The target is a plasmid replication-relaxation protein from Bacillaceae, or possibly one domain of it: MEEYLNVYKDGENIYYLNSKGREAVNCLKVRKKTTTIEHYLMRNYLYITLGCPANWRNEIQIINGKDKDKIICRTDALIDNSGAYTIIEVDNEQKMNENIKKIDRYRELIKRKAFGRFASVPKFIWITKTEYRRNELLKASEGLNVTVYLLSDFKNRGK

The starting binder is a nanobody of 126 residues: QVQLQESGGGLVQAGGSLRLSCAASERLSSILAMGWFRQGPGKEREFAAAINLLIDITYYADSVKGRFTISRDNDKNTVYLQMNSLKPDDTAVYYCAASVNLGPFTPGRESSYDYWGQGTQVTVSS

Structure prediction before any mutation:
Amino acid sequence: MEEYLNVYKDGENIYYLNSKGREAVNCLKVRKKTTTIEHYLMRNYLYITLGCPANWRNEIQIINGKDKDKIICRTDALIDNSGAYTIIEVDNEQKMNENIKKIDRYRELIKRKAFGRFASVPKFIWITKTEYRRNELLKASEGLNVTVYLLSDFKNRGK
Amino acid sequence: QVQLQESGGGLVQAGGSLRLSCAASERLSSILAMGWFRQGPGKEREFAAAINLLIDITYYADSVKGRFTISRDNDKNTVYLQMNSLKPDDTAVYYCAASVNLGPFTPGRESSYDYWGQGTQVTVSS
């Protein structure tokens, strides 16, 4: 069940060939595109590192406003801890300008109190591939509650 | 390296309450999860409670759900275990554990935790 505050409850989405949710591993089996596979692997690393939380939902769409005021933002995943949200974003090979635009949309959603009137501002967790990209994401997210992991942070940390 | 120091154990009558503390030598923001395990007399060590410190999700063993509450205080680098409605079966040495590993994490699995405290005794009398 999605809860986007009354604006749009079914933001999840439609176009999952692989469908949904916490099924990142299933996505890997259905798709053969290398870039798409790596995107889901990066998301899955966070999922399992966080203990496979039951309230984790993949690819939640957040919609606020109407017509020319409408903002649509699709998360790579969202964790709803009783109205305290954590947003998961994977930056594999996206243009950084698109990431920055997405962060700006999140800032606007926060300004509109789209995540709750009592303003539990969401936490953001990104995973990316290079120190340069991490620094760009941190710079663009100044003032937000953001943690950015590198994919290399996972290599052999447990092995 | 994370060092963990438990405190707050003691003797308490059945039905009573006790709060355990686990102070970490590192900021909680650098720790992924912390948990409590307990070992009663003649028993294997078992999971009691855990908290994922990044996302504030808590986990409880069925035997303690509704009676125990895990919480955190970032300013003191400390995680607490509030234990209410204590029973003689809760008598155990309680160990604090921390996970800093970015690999798979299962809250009730001891191998998910990288550092352990020395334990604090809780004794619940009839």

The site centres on target helix residues I48 to L50, the loop after them, neighbouring strands and the C-terminal region. The binder reaches it with CDR2 (N52, L54, I55, D56) and CDR3 (L102, F105), numbered sequentially rather than by an antibody scheme. All structures and binding outcomes here are computed, not measured. Each candidate is made from the current lead, the best design so far, and compared with it.

## Candidate 1: T106->V

Binder T106, in CDR3, has no stable contact with the target. How does T106->V compare with the current lead in predicted affinity?

Result: It matches the lead closely and is not kept. Valine finds no lasting partner either, which probably explains why replacing the hydroxyl matters so little.

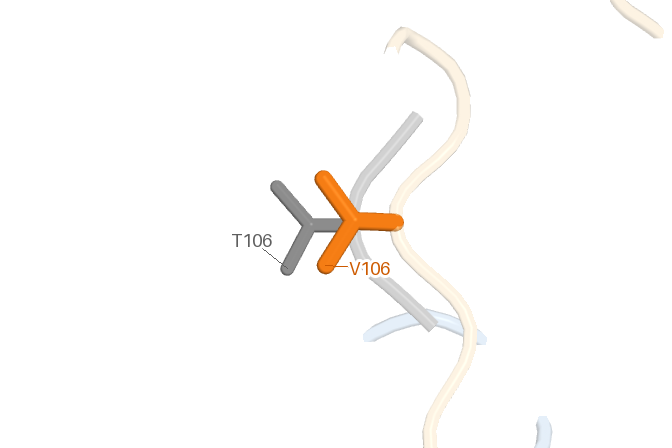
T106->V has no target residue near enough to draw; close-ups show old side chains in gray, new ones in orange and target residues in blue. In every panel, a dashed line is a polar contact in that particular model; the discussion ignores those that don't recur across predictions.

## Candidate 2: G103->A

Binder G103, in CDR3, only grazes target I48 and T49. Does G103->A help or hurt predicted binding?

Result: It helps greatly and becomes the current lead. Alanine packs against target K155 and R157. Binder S99 gains a hydrogen bond to target R157, while binder L102 adds packing on target T49 and a backbone-to-backbone hydrogen bond with K155. The methyl group may both fill a gap and steady the loop, since alanine allows fewer backbone shapes than glycine.

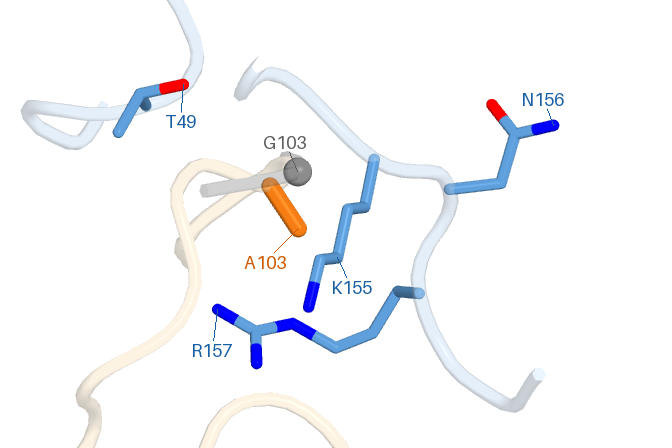
G103->A with target T49, K155, N156 and R157.

## Candidate 3: N101->I and A103->G

In CDR3, binder N101 hydrogen-bonds to and packs against target K155, while binder A103 rests on target K155 and R157. What are N101->I and A103->G together likely to do to binding?

Result: They likely diminish it, so the lead stays. I101 makes a backbone hydrogen bond to target R157, and G103 one to target T49, but both lose their contacts with K155. Binder L102 also leaves target T49, and binder P104 loses its backbone bond to target R157. Either change could be responsible.

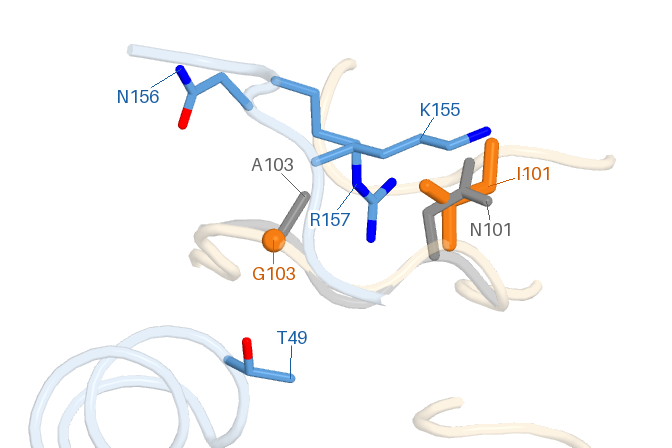
N101->I and A103->G with target T49, K155, N156 and R157.

## Candidate 4: L54->F

Binder L54, in CDR2, lies against target strand residues I125 and Y149. Is L54->F tolerated without loss of predicted affinity?

Result: No, much affinity is predicted to be lost, and the change is dropped. The complex cannot be modelled reliably, so the new contacts are unknown. A rigid aromatic ring may be too bulky here.

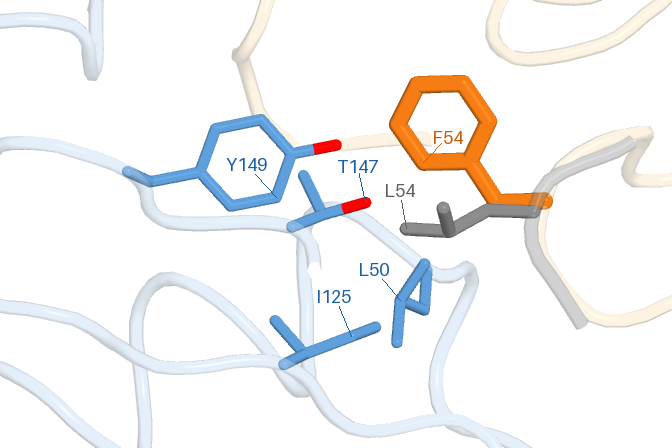
L54->F with target L50, I125, T147 and Y149.

## Candidate 5: D56->E and S112->W

Binder D56, in CDR2, forms a salt bridge with target K123 and a backbone hydrogen bond to N81. Binder S112, in CDR3, bonds through its backbone to target R157. Are D56->E and S112->W predicted to improve on the lead?

Result: No, they are a large step backward and are discarded. No dependable binding arrangement emerges. Glutamate keeps the charge but extends its reach, and tryptophan adds considerable bulk; their effects cannot be separated.

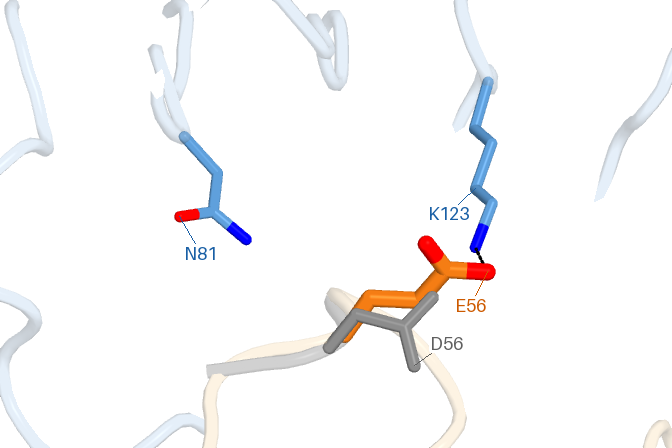
D56->E with target N81 and K123.

## Candidate 6: I55->P and F105->P

Binder I55, in CDR2, packs against target L50, P53, I79 and T86. Binder F105, in CDR3, rests on target G51 and shares a backbone-to-backbone hydrogen bond with I48. With I55->P and F105->P, is the binder predicted to hold more tightly?

Result: No, far less tightly, and neither is kept. The binder's placement becomes uncertain. Proline restricts the backbone and lacks an amide hydrogen, so it could disrupt either loop.

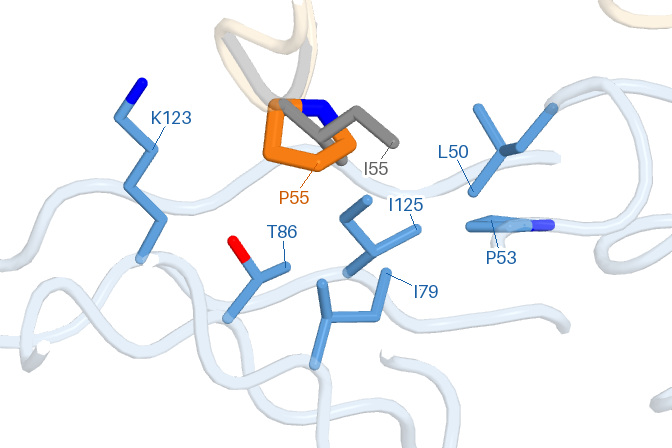
I55->P, overlaid on the earlier design's pose, with target L50, P53, I79, T86, K123 and I125.

## Candidate 7: S112->M

Binder S112 contacts target R157 through a backbone hydrogen bond. How does S112->M compare with the lead in predicted affinity?

Result: It falls far short and is set aside. Methionine keeps the bond and adds packing on target R157, and binder I57 gains contact with target P53. However, binder D114 loses its salt bridge with target R157, and binder N52 its hydrogen bond to the target L50 backbone. A larger side chain may disturb how the binder sits.

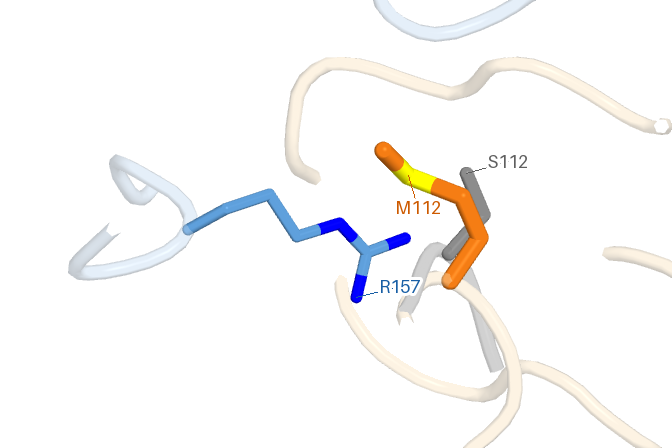
S112->M with target R157.

## Candidate 8: Y59->L

Binder Y59, in CDR2, just brushes target L50. Does Y59->L help or hurt predicted binding?

Result: Neither, and tyrosine stays. Leucine makes no persistent target contact, suggesting that the ring's light touch contributes little.

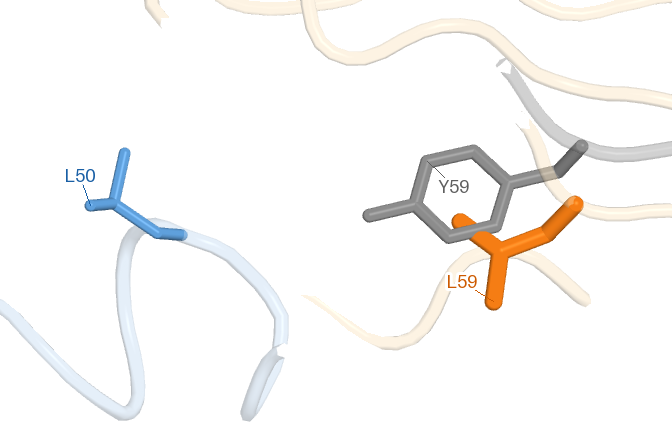
Y59->L with target L50.

## Candidate 9: L54->V

Binder L54 packs against target I125 and Y149. What is L54->V likely to do to binding?

Result: It likely enhances it, and this becomes the current lead. Valine packs on target L50 instead and makes a backbone hydrogen bond to target K123, although binder I55 loses contact with target T86. Given the result with phenylalanine, a compact hydrophobic side chain seems to let CDR2 settle better.

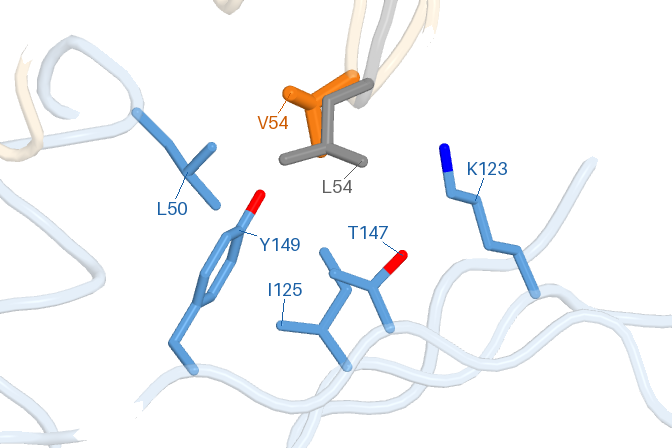
L54->V with target L50, K123, I125, T147 and Y149.

## Candidate 10: F105->W and S111->R

Binder F105 lies on target G51 and bonds to the I48 backbone. Binder S111, also in CDR3, makes only glancing contact with target R157. Are F105->W and S111->R tolerated without loss of predicted affinity?

Result: Yes, predicted affinity even improves, and both enter the current lead. Tryptophan keeps the old contacts and extends onto target L50, while arginine only skims target R157 and K159. Binder V54 loses its bond to target K123. The broader ring is a plausible source of the gain, but this pair does not isolate it.

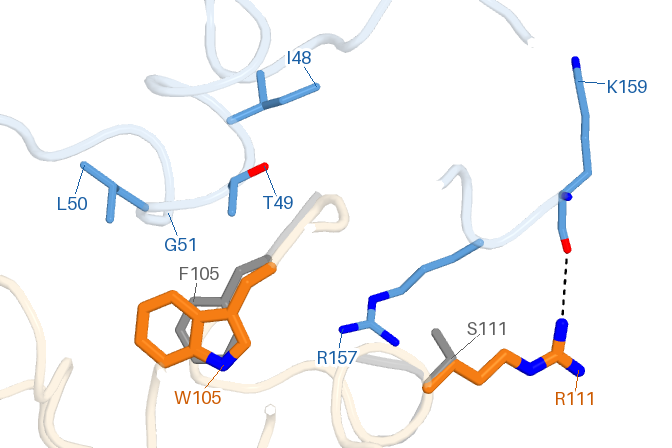
F105->W and S111->R with target I48, T49, L50, G51, R157 and K159.

## Candidate 11: W105->S

Binder W105 covers target L50 and G51 and bonds to the I48 backbone. Is W105->S predicted to improve on the lead?

Result: No, it is a major step backward, so tryptophan stays. Serine retains only the contact with target G51, and the binder shifts. Binder V100, L102 and A103 gain contacts with target R157, I48 and T49, respectively, but binder I55, S99 and N101 lose contacts with target L50, R157 and K155. The large ring probably holds CDR3 in place.

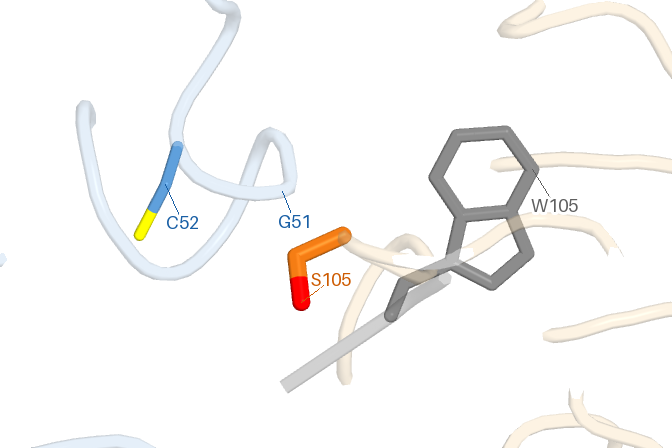
W105->S, with the old binder overlaid on the new pose, beside target G51 and C52.

## Candidate 12: L102->K

Binder L102, in CDR3, nestles among target T49, Y149, D153 and F154 and bonds to the K155 backbone. Is the L102->K variant predicted to bind more tightly?

Result: No, far less tightly, and leucine stays. No trustworthy model of the complex results. Despite the nearby target D153, lysine probably suffers from placing a charge against a largely hydrophobic patch.

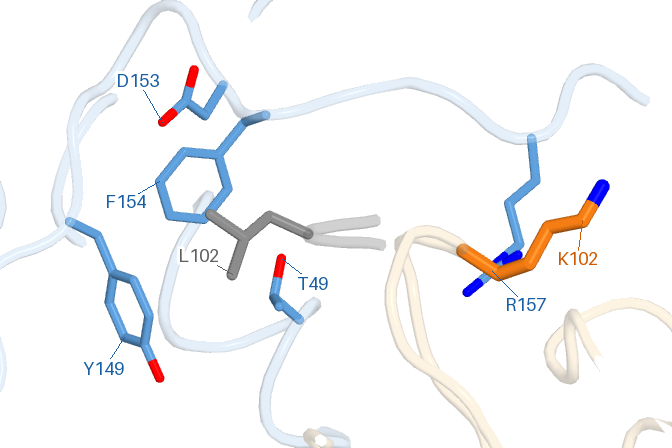
L102->K, overlaid on the earlier design's pose, with target T49, Y149, D153, F154 and R157.

## Candidate 13: I55->V and Y59->D

Binder I55 packs on target L50, P53 and I79, while binder Y59 lightly touches target L50, G51 and P53. How does the variant with I55->V and Y59->D compare in predicted affinity?

Result: It falls short of the lead and is dropped. Valine keeps target I79 and gains T86 and a backbone bond to N81, but leaves L50 and P53. Binder I57 picks up target P53, and the new aspartate has no stable partner. Reduced hydrophobic coverage could explain the loss, but so could the added charge.

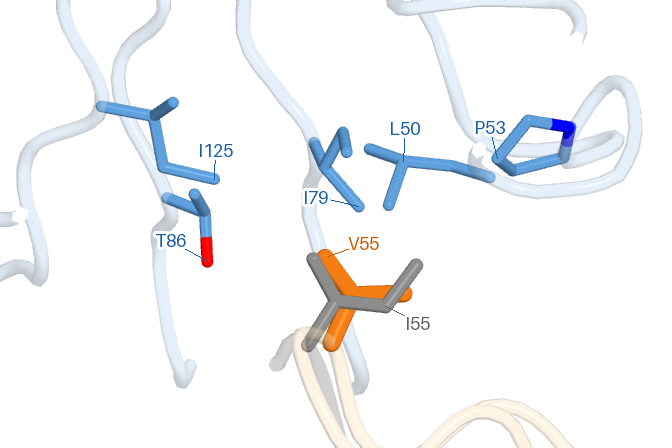
I55->V with target L50, P53, I79, T86 and I125.

## Candidate 14: A103->G

Binder A103 sits against target K155 and R157. Does A103->G alone help or hurt predicted binding?

Result: It hurts, so alanine stays. Glycine trades that packing for a backbone hydrogen bond to target T49. This supports the value of the methyl group and suggests that glycine accounts for at least part of the loss in candidate 3.

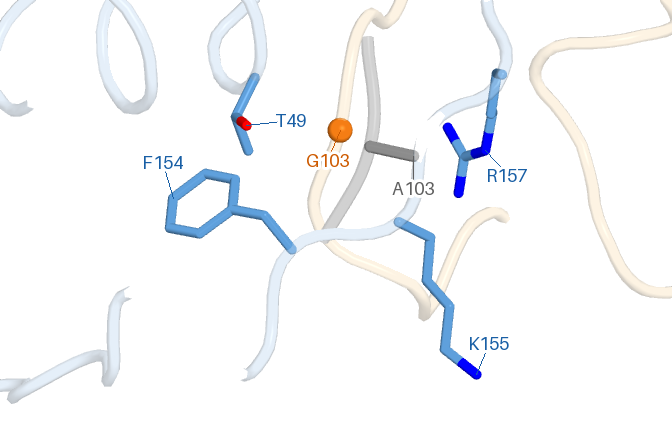
A103->G with target T49, F154, K155 and R157.

## Candidate 15: R111->G

Binder R111 only skims target R157 and K159. What is R111->G likely to do to binding?

Result: Likely nothing, and the lead keeps arginine. Glycine still grazes target R157, and binder V54 regains its backbone bond to target K123. The arginine side chain appears dispensable, which points toward tryptophan as the useful change in candidate 10.

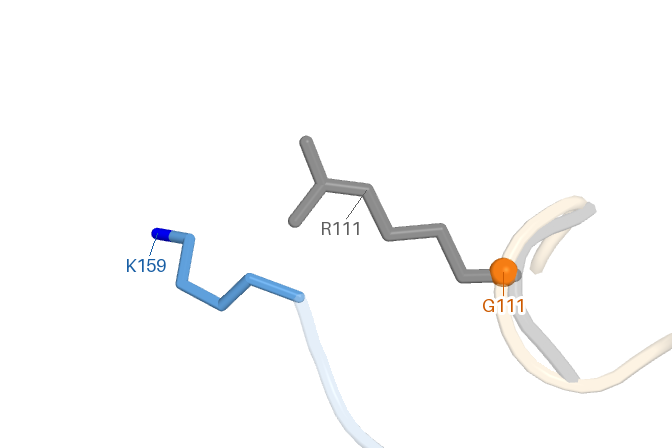
R111->G with target K159.

## Candidate 16: S112->L

Binder S112 still bonds through its backbone to target R157. Is S112->L tolerated without loss of predicted affinity?

Result: No, predicted affinity falls, and serine stays. Leucine keeps the bond and packs on target R157, while binder L32 and N52 gain packing on target T49 and L50, respectively. These added contacts do not explain the loss, though extra bulk is a feature shared with methionine.

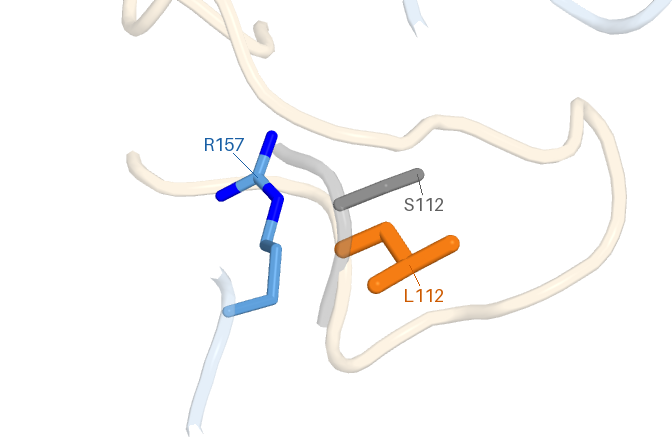
S112->L with target R157.

## Candidate 17: S112->E

Binder S112 offers the positively charged target R157 only a backbone hydrogen bond. Is S112->E predicted to improve on the lead?

Result: No, it is a step backward and is not kept. Glutamate retains the bond and packs on target R157 without forming a salt bridge. Binder V54 bonds to target K123 and binder P104 packs on target Y16, but binder D56 loses its salt bridge with target K123. Size may again be the problem, even with a complementary charge.

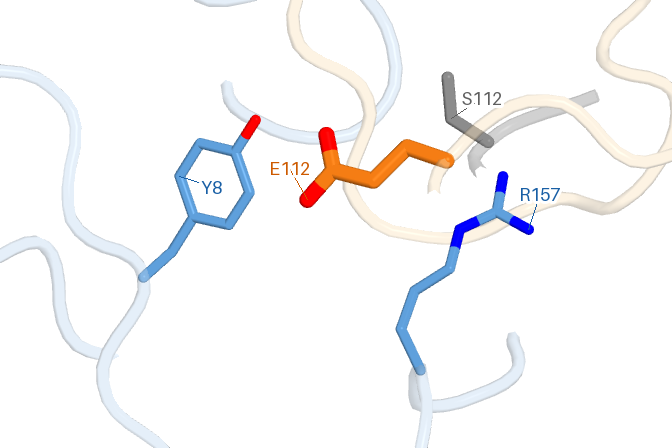
S112->E with target Y8 and R157.

## The best design and what the target wants

The best design is candidate 10, carrying L54->V, G103->A, F105->W and S111->R, and it is predicted to bind far better than the start.

Its sequence is: QVQLQESGGGLVQAGGSLRLSCAASERLSSILAMGWFRQGPGKEREFAAAINLVIDITYYADSVKGRFTISRDNDKNTVYLQMNSLKPDDTAVYYCAASVNLAPWTPGRERSYDYWGQGTQVTVSS

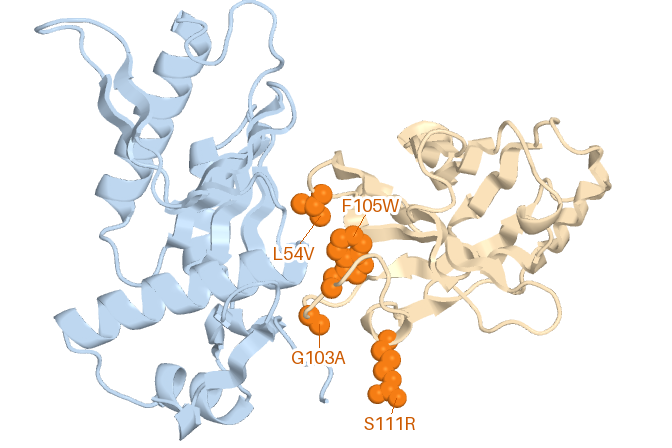
The whole final complex, with the target in pale blue, the binder in pale orange and side chains that differ from the start as orange spheres.

The predictions favor a hydrophobic core with closely matched side chains. In binder CDR3, they favor leucine at 102 against target T49, Y149 and F154, alanine at 103 against target K155 and R157, and a large aromatic at 105 over target L50 and G51. In CDR2, they favor compact valine at 54 beside target L50, and retaining isoleucine at 55 against target L50, P53 and I79, although 55 is only changed in pairs.

Polar contacts surround this core in the model: binder N52 with the target L50 backbone, D56 with target N81 and K123, N101 with target K155, and S99, P104, S112 and D114 with target R157. Binder T106 also bonds to target Y8 in this design, so its earlier tolerance of valine may not carry over. Binder positions 59 and 111 appear to contribute little.

The predictions argue against phenylalanine at binder position 54, lysine at 102, glycine at 103, serine at 105 and the paired prolines at 55 and 105. They also favor keeping the small serine at 112, where every larger replacement tried on its own lowers predicted affinity despite adding packing.